Sequence variants of a nanobody modelled against 6-carboxy-5,6,7,8-tetrahydropterin synthase

A surface that mixes charged and nonpolar side chains poses a chemical problem: a binder must cover the hydrophobic groups while compensating the polar ones for the water they lose. The site considered here, formed by helices and loops of 6-carboxy-5,6,7,8-tetrahydropterin synthase from Myxococcia, is such a surface. All structures are predictions, and each effect comes from comparing computed interfaces rather than from measurement.

Target sequence: MFEVSVQTTISASHRLRGHQGKCEKLHGHNWRIEATAGREELDGLGMVVDFSIFRQMLKEATASFDHTDLNGLPEFERVNPSSENLARIVYERLRPRLARGGVRLLRVTVWETEGSAAVYHEEE

Starting nanobody: QVKLEESGGGLVQAGGSLRLSCAASGSIDDIFDMGWFRQAPGKEREFVADIFWASGLAYYADSVKGRFTIYRDNYKNTVYLQMNSLKPEDTAVYYCNAVDLGFTDEYWGQGTQVTVSS

In silico complex, binder last:
């Protein structure tokens, strides 16, 4: 299997309801979001997917989060805007788009800090 | 809510051209992308082409690259599929599709028949 990755960054504020600490107070992050896609057989140009297209898909799948208060978004009405939930939502947005072209979305990785990341993928 | 109406289908000889149109109405400001799928008799519906609403980038199935062009008219809220060098294998019902920015709603047109005779 061949894999390719693209990244984008969002800047947003959030709080984690019920955390009972400083994460329950509104604060901001610069999240780095990476999507990894794969194919068993490359396309006619020898690619998994064009990097510019893949990066644009990721940018558009994350655009509604950028420069927002995540807690005010419908996606986070009933779940906390944690890095784990952010990874899952971005994954769910991207997977159908890539699948249309025969490209498998393998995982979405969200770095909350340089040393701390959440990963979402479907079970095999 | 978004409503999609396709037009432009018909009968054409192999090697010919058609242009399909899909007019969107309703809550169109929330659209993420629009595109085309097709379904031939006895086959599963397959992806043809997609255009991202904000960027205007187009994405094509390998079977139509170089022959089909998708584009958008921002003033008419209409997406077009220019189909050139048509083959009998392109015979299908073509469906317009749209997805909103929240990825919670997906919209489909009723379909328009394209028939390519040899």
């Amino acid at each position: 299997m061949f894999e390719v990755s693209v990244q984008t960054t969002i800047s947003a504020s959030h709080r984690l309801r019920g955390h009972q600490g400083k994460c329950e107070k509104l604060h901001g992050h610069n999240w780095r979001i990476e999507a990894t896609a794969g194919r068993e057989e490359l396309d006619g140009l020898g690619m998994v997917v064009d990097f510019s297209i893949f990066r644009q898909m990721l940018k558009e799948a994350t655009a509604s989060f950028d420069h927002t208060d995540l807690n005010g978004l419908p996606e986070f009405e009933r779940v906390n805007p944690s890095s784990e939930n952010l990874a899952r939502i971005v994954y769910e947005r991207l997977r159908p788009r890539l699948a249309r072209g025969g490209v498998r979305l393998l995982r979405v990785t969200v770095w909350e800090t340089e040393g701390s990341a959440a990963v979402y993928h479907e079970e095999e | 809510q978004v409503k999609l109406e396709e037009s432009g289908g018909g009968l054409v000889q192999a090697g010919g051209s058609l242009r399909l149109s899909c007019a969107a109405s309703g809550s169109i400001d929330d659209i993420f992308d629009m595109g085309w799928f097709r379904q031939a008799p006895g086959k599963e519906r397959e992806f043809v082409a997609d255009i991202f609403w904000a960027s205007g980038l187009a994405y094509y199935a390998d079977s139509v690259k170089g022959r089909f062009t998708i584009y958008r008219d921002n003033y008419k809220n209409t997406v077009y599929l220019q189909m050139n060098s048509l083959k009998p294998e392109d015979t299908a019902v073509y469906y317009c599709n749209a997805v909103d920015l929240g990825f919670t709603d997906e919209y489909w047109g009723q379909g328009t028949q394209v028939t390519v005779s040899s």

Numbering is sequential along each chain and follows no antibody scheme. Initially, binder Asp33 forms a salt bridge with target Arg97, binder Asp50 and Glu106 pair with target Arg100, and CDR2 covers target Ile53, Gln56 and Met57. Each variant mutates the incumbent, the best nanobody so far.

Asn97Leu + Phe103Asp, both in CDR3, leaves the modelled interaction about as strong as before, and the starting design is kept. Position 97 gives up its hydrogen bond to target Arg100, and position 103 its packing on target Ala61 and Arg93. New contacts elsewhere, including a salt bridge from binder Asp33 to target Arg100, may compensate.

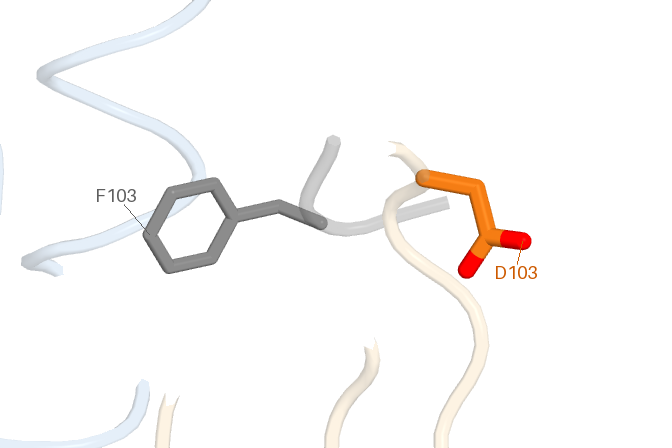
Phe103Asp, with the old binder laid onto the new pose; old side chains are gray, new ones orange and target residues blue, though none is near enough to draw here. Dashes in these pictures mark polar contacts in a single prediction; some don't hold up in repeat predictions, and the text doesn't count them.

Asp50Ser + Leu57Thr + Tyr59Pro, in CDR2, is computed to be unfavorable. The original residues supply a salt bridge to target Arg100 and packing on target Ile53, Gln56, Met57 and Gly101. The variant cannot be placed reliably, so lost charge and nonpolar surface are only inferred causes.

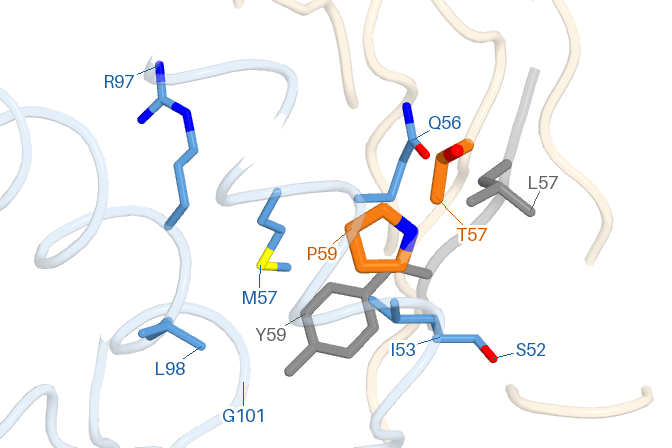
Tyr59Pro and Leu57Thr, with target residues including Ile53, Gln56 and Met57.

Ser55Phe + Tyr59Leu, also in CDR2, gives a predicted loss, again without a dependable pose. Phenylalanine cannot reproduce the serine's hydrogen bond to target Glu60, and leucine may cover target Ile53 and Met57 less well than the tyrosine ring.

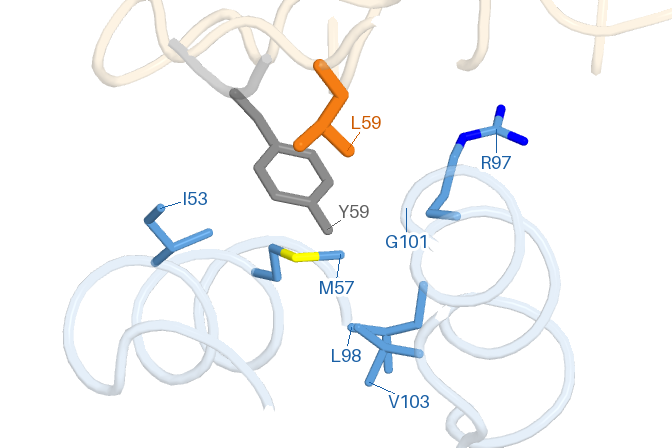
Tyr59Leu, with target residues including Ile53, Met57 and Gly101.

With Phe32Gly + Met34Val + Phe52Leu, the modelled interface improves, and this variant becomes the incumbent. In CDR1, position 32 exchanges ring packing on target Glu60 and Arg97 for a backbone hydrogen bond to that arginine, while Val34 just grazes target Arg100. In CDR2, Leu52 keeps contact with target Met57 and shifts from Glu60 to Gln56. Binder Tyr59 also gains a hydrogen bond to the backbone of target Arg97, and framework Phe47 and Asp62 reach target Gly101 and Asp43, respectively. Removing two rings may let the binder settle closer, although no mutation is tested alone.

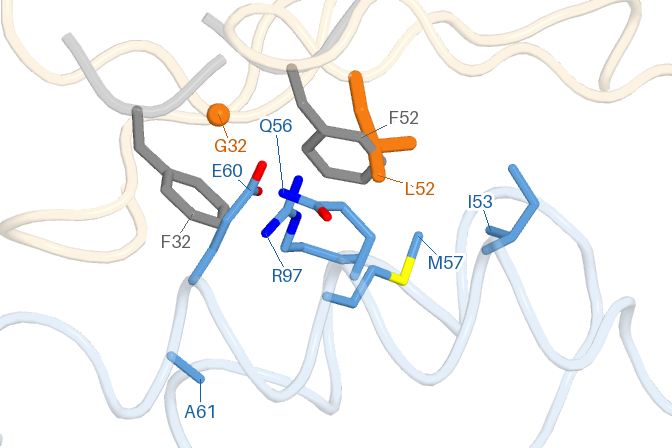
Phe52Leu and Phe32Gly, with target residues including Gln56, Met57, Glu60 and Arg97.

Ser55Ala + Gly102Leu is expected to help and is carried forward. Binder Ser55 by now simply rests against target Gln56, a contact that alanine preserves without a hydroxyl. In CDR3, Leu102 lies against target Arg93, where glycine has no lasting contact. The added nonpolar surface plausibly suits the arginine's aliphatic stem.

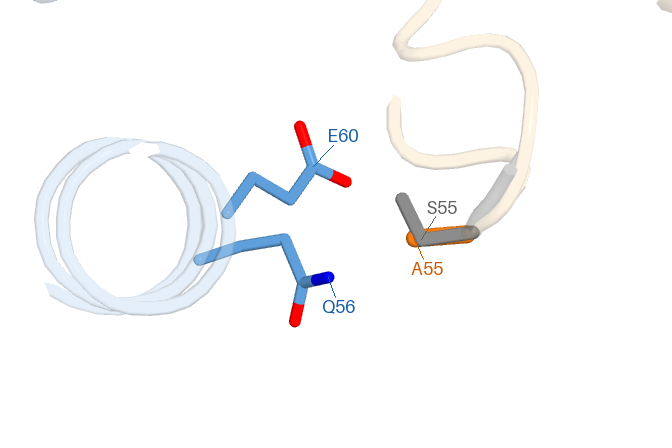
Ser55Ala beside target Gln56 and Glu60.

Asp33Asn + Thr104Pro yields a predicted gain and becomes the incumbent. The salt bridge from position 33 to target Arg97 gives way to packing and hydrogen bonds with both its side chain and backbone; an amide, unlike a carboxylate, can donate as well as accept. In CDR3, Pro104 brushes target Glu92 and Pro96, where threonine has no steady partner, and may stiffen the loop. Binder Val99 now meets target Pro96, and the Leu102 backbone bonds to target Arg93. These changes apparently outweigh losses that include the Tyr59 hydrogen bond and a salt bridge between binder Lys65 and target Asp43.

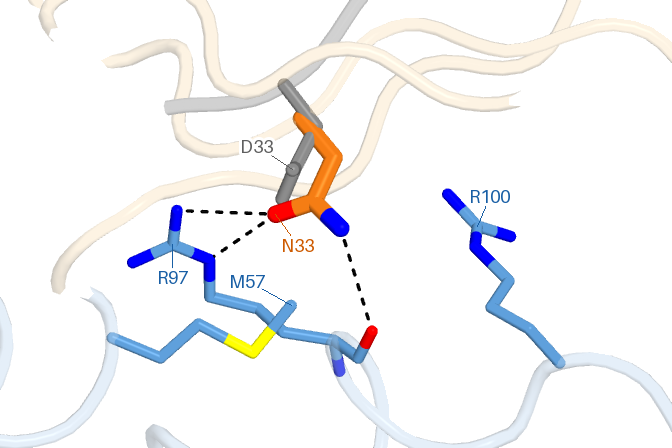
Asp33Asn with target Met57, Arg97 and Arg100.

Gly32Phe + Leu57Tyr + Ala58Leu makes the modelled interaction much weaker. In the incumbent, Gly32 bonds to target Arg97, Leu57 covers target Ile53 and Gln56, and Ala58 scarcely reaches Ile53. Enlarging all three may crowd the interface, but no trustworthy pose is available to confirm this.

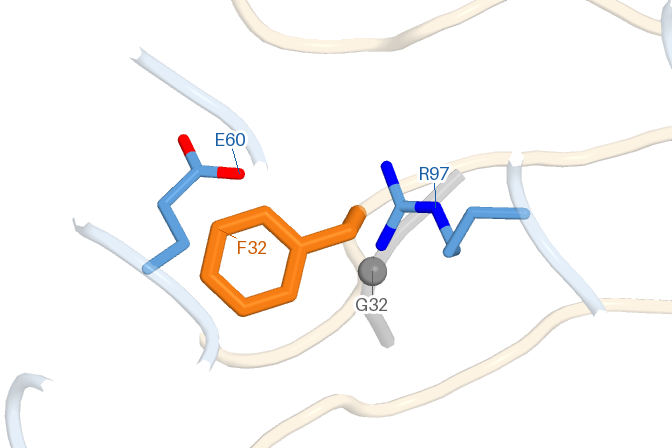
Gly32Phe near target Glu60 and Arg97.

Tyr59Glu + Phe103Leu is computed to be strongly unfavorable, and its binding geometry is unresolved. Binder Phe103 has no persistent contact at this stage, whereas Tyr59 lies against target Ile53, Met57 and Arg100. Putting a carboxylate on that largely nonpolar patch is therefore the likelier cause.

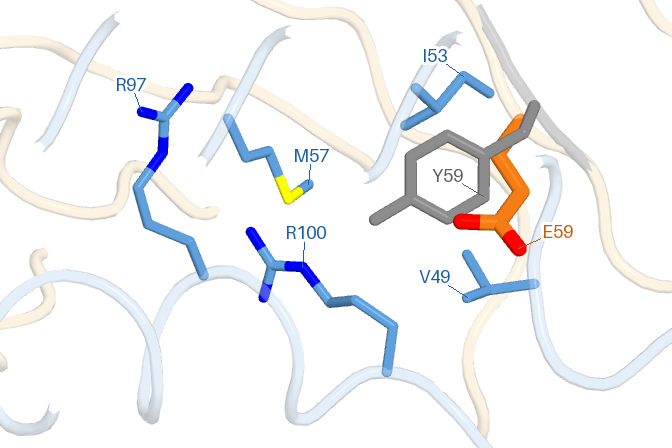
Tyr59Glu laid onto the earlier design's pose, with target residues including Ile53, Met57 and Arg100.

For Asn33Ser + Leu52Trp, the predicted loss is large. Serine may be too short to reproduce the asparagine's bonds to target Arg97, and tryptophan too bulky for the leucine's place against target Gln56 and Met57. Without a reliable pose, both remain conjectures.

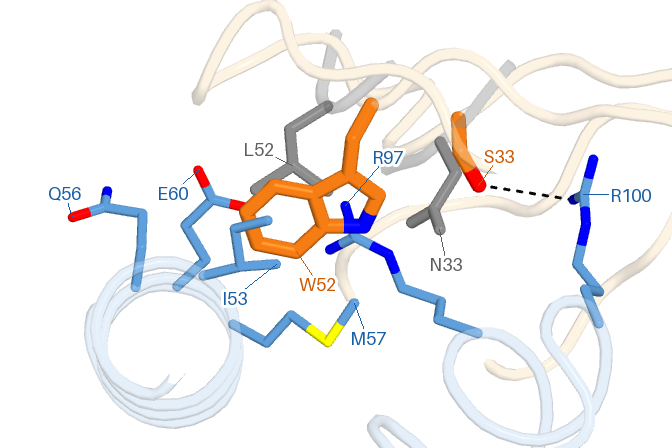
Leu52Trp and Asn33Ser, with target residues including Gln56, Met57 and Arg97.

Gly32Tyr + Leu102Glu is expected to hurt considerably, and no convincing complex emerges. It adds a ring where the binder backbone meets target Arg97 and removes the leucine resting on target Arg93. Any attraction between the new glutamate and that arginine appears insufficient to rescue the pair.

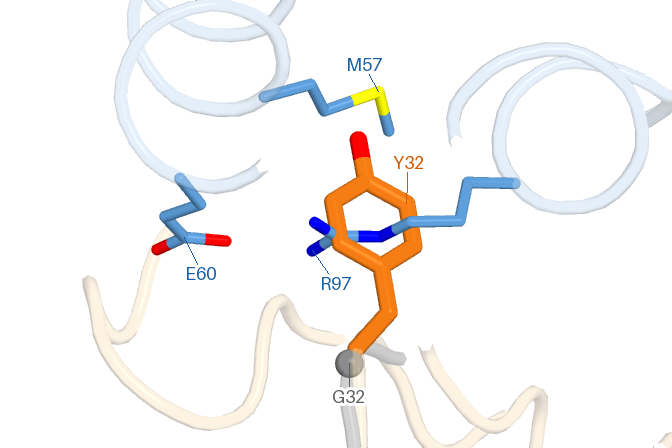
Gly32Tyr laid onto the earlier design's pose, with target Met57, Glu60 and Arg97.

With Gly32Asn + Leu52Ile, the modelled interface deteriorates sharply and the pose becomes uncertain. Even a modest side chain at position 32 might disturb the backbone bond to target Arg97. Alternatively, the beta branch of isoleucine may fit poorly against target Gln56 and Met57.

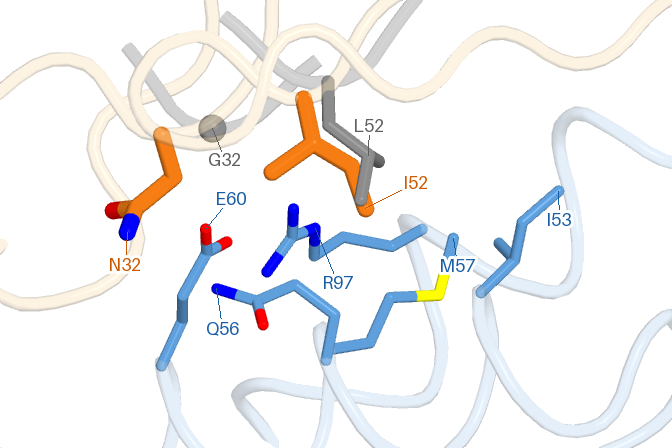
Leu52Ile and Gly32Asn, with target residues including Gln56, Met57 and Arg97.

Val99Arg + Leu101Gln + Leu102Lys brings a large predicted loss, with no dependable placement. The original CDR3 side chains lay nonpolar surface over target Pro96, Arg97, Glu60 and Arg93. Their replacements are all polar, and the two positive charges could be repelled by the target's arginines.

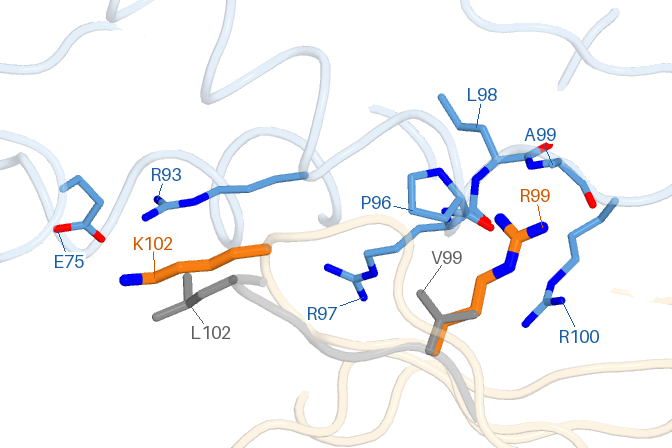
Val99Arg and Leu102Lys laid onto the earlier design's pose, with target residues including Arg93, Pro96 and Arg97.

Asn33Glu + Leu101Arg weakens the modelled interaction. Binder Glu33 forms a salt bridge with target Arg97 in place of the asparagine's hydrogen bonds, while binder Arg101 only packs against target Glu60, as leucine does. Binder Val99 leaves target Pro96, and the Leu102 backbone bond to target Arg93 disappears. Complementary charges seem not to repay the lost fit.

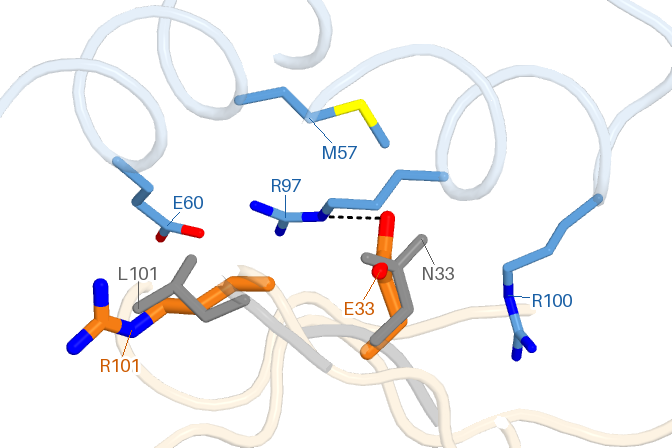
Asn33Glu and Leu101Arg with target Met57, Glu60, Arg97 and Arg100.

Gly32Glu + Asp50Gly is computed to be highly unfavorable and yields no clear binding mode. It replaces the glycine bonded to target Arg97 and deletes the side chain that both packs and pairs with target Arg100. Either change could be responsible.

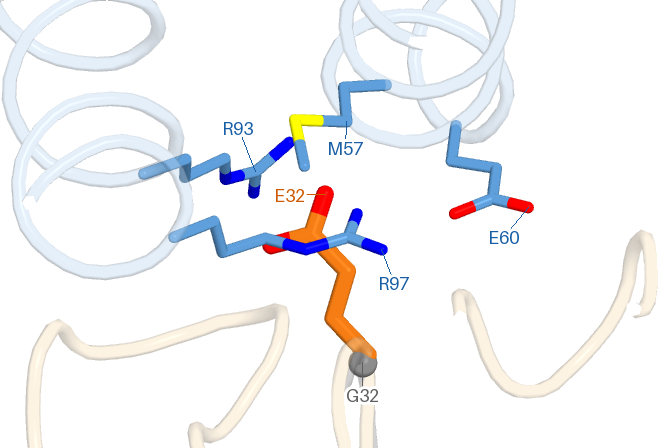
Gly32Glu laid onto the earlier design's pose, with target Met57, Glu60, Arg93 and Arg97.

With Gly32Trp + Asn33Asp + Ala55Tyr, the modelled interaction gets far weaker. Both CDR1 residues that bond to target Arg97 change, and a ring replaces the methyl group against target Gln56. Crowding is plausible, though the variant cannot be positioned with confidence.

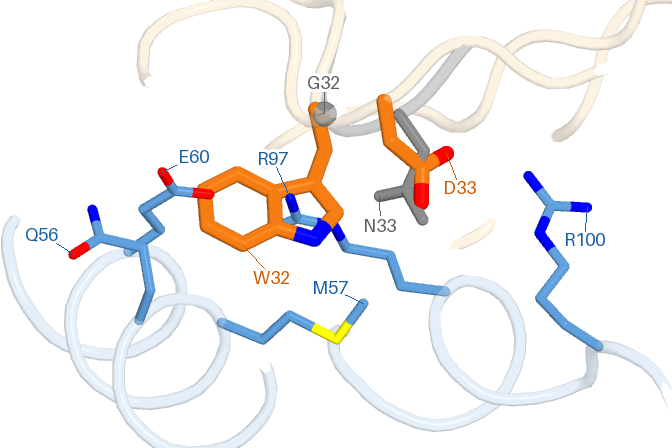
Asn33Asp and Gly32Trp laid onto the earlier design's pose, with target residues including Glu60, Arg97 and Arg100.

Asp100Gly + Phe103Thr, in CDR3, is computed to be favorable and is adopted. Binder position 100 only skims target Arg97 before and after, position 103 has no stable contact in either form, and the Leu102 backbone bond to target Arg93 is lost. The contacts do not explain this gain.

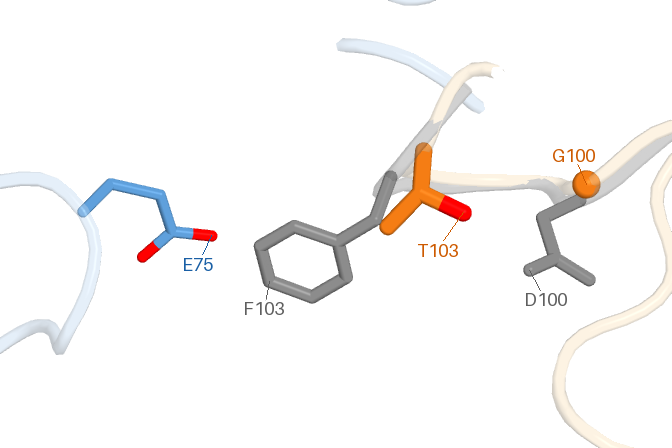
Asp100Gly and Phe103Thr with target Glu75.

This variant is the best overall, with a confidently predicted interface and a large computed gain over the start. It carries Phe32Gly + Asp33Asn + Met34Val + Phe52Leu + Ser55Ala + Asp100Gly + Gly102Leu + Phe103Thr + Thr104Pro.

Final nanobody: QVKLEESGGGLVQAGGSLRLSCAASGSIDDIGNVGWFRQAPGKEREFVADILWAAGLAYYADSVKGRFTIYRDNYKNTVYLQMNSLKPEDTAVYYCNAVGLLTPDEYWGQGTQVTVSS

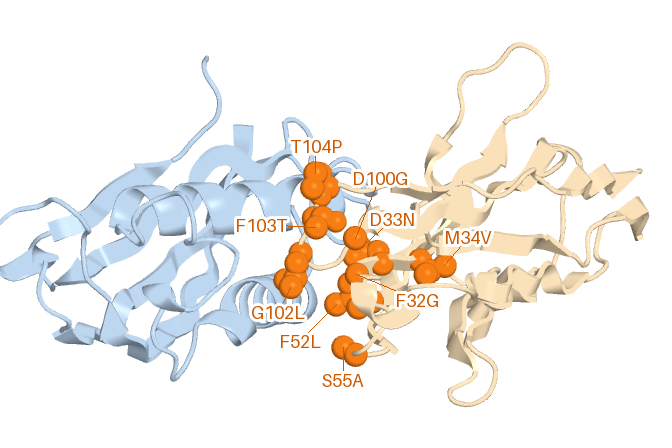
The final complex, with the target pale blue, the binder pale orange and side chains that differ from the start as orange spheres.

The predictions favor a different treatment for each of the three target arginines. Arg97 takes neutral hydrogen bonds from binder Asn33 and the Gly32 backbone. Arg100 takes a carboxylate from binder Asp50, aromatic packing from framework Phe37 and Phe47, and hydrogen bonds from Asn97, although the last appears replaceable in the starting design. Arg93 takes nonpolar contact from binder Leu102, with Val99 and Leu101 extending that cover over target Pro96 and Glu60. Against target Ile53, Gln56 and Met57, the models favor binder Leu52 and Leu57, a small Ala55 and the Tyr59 ring.

They disfavor variants that add a side chain at binder position 32, enlarge the CDR2 packing residues, remove Asp50 or Tyr59, or put charges at positions 99, 101 and 102. Because every variant combines mutations, these preferences are inferred from recurring patterns and are not isolated effects.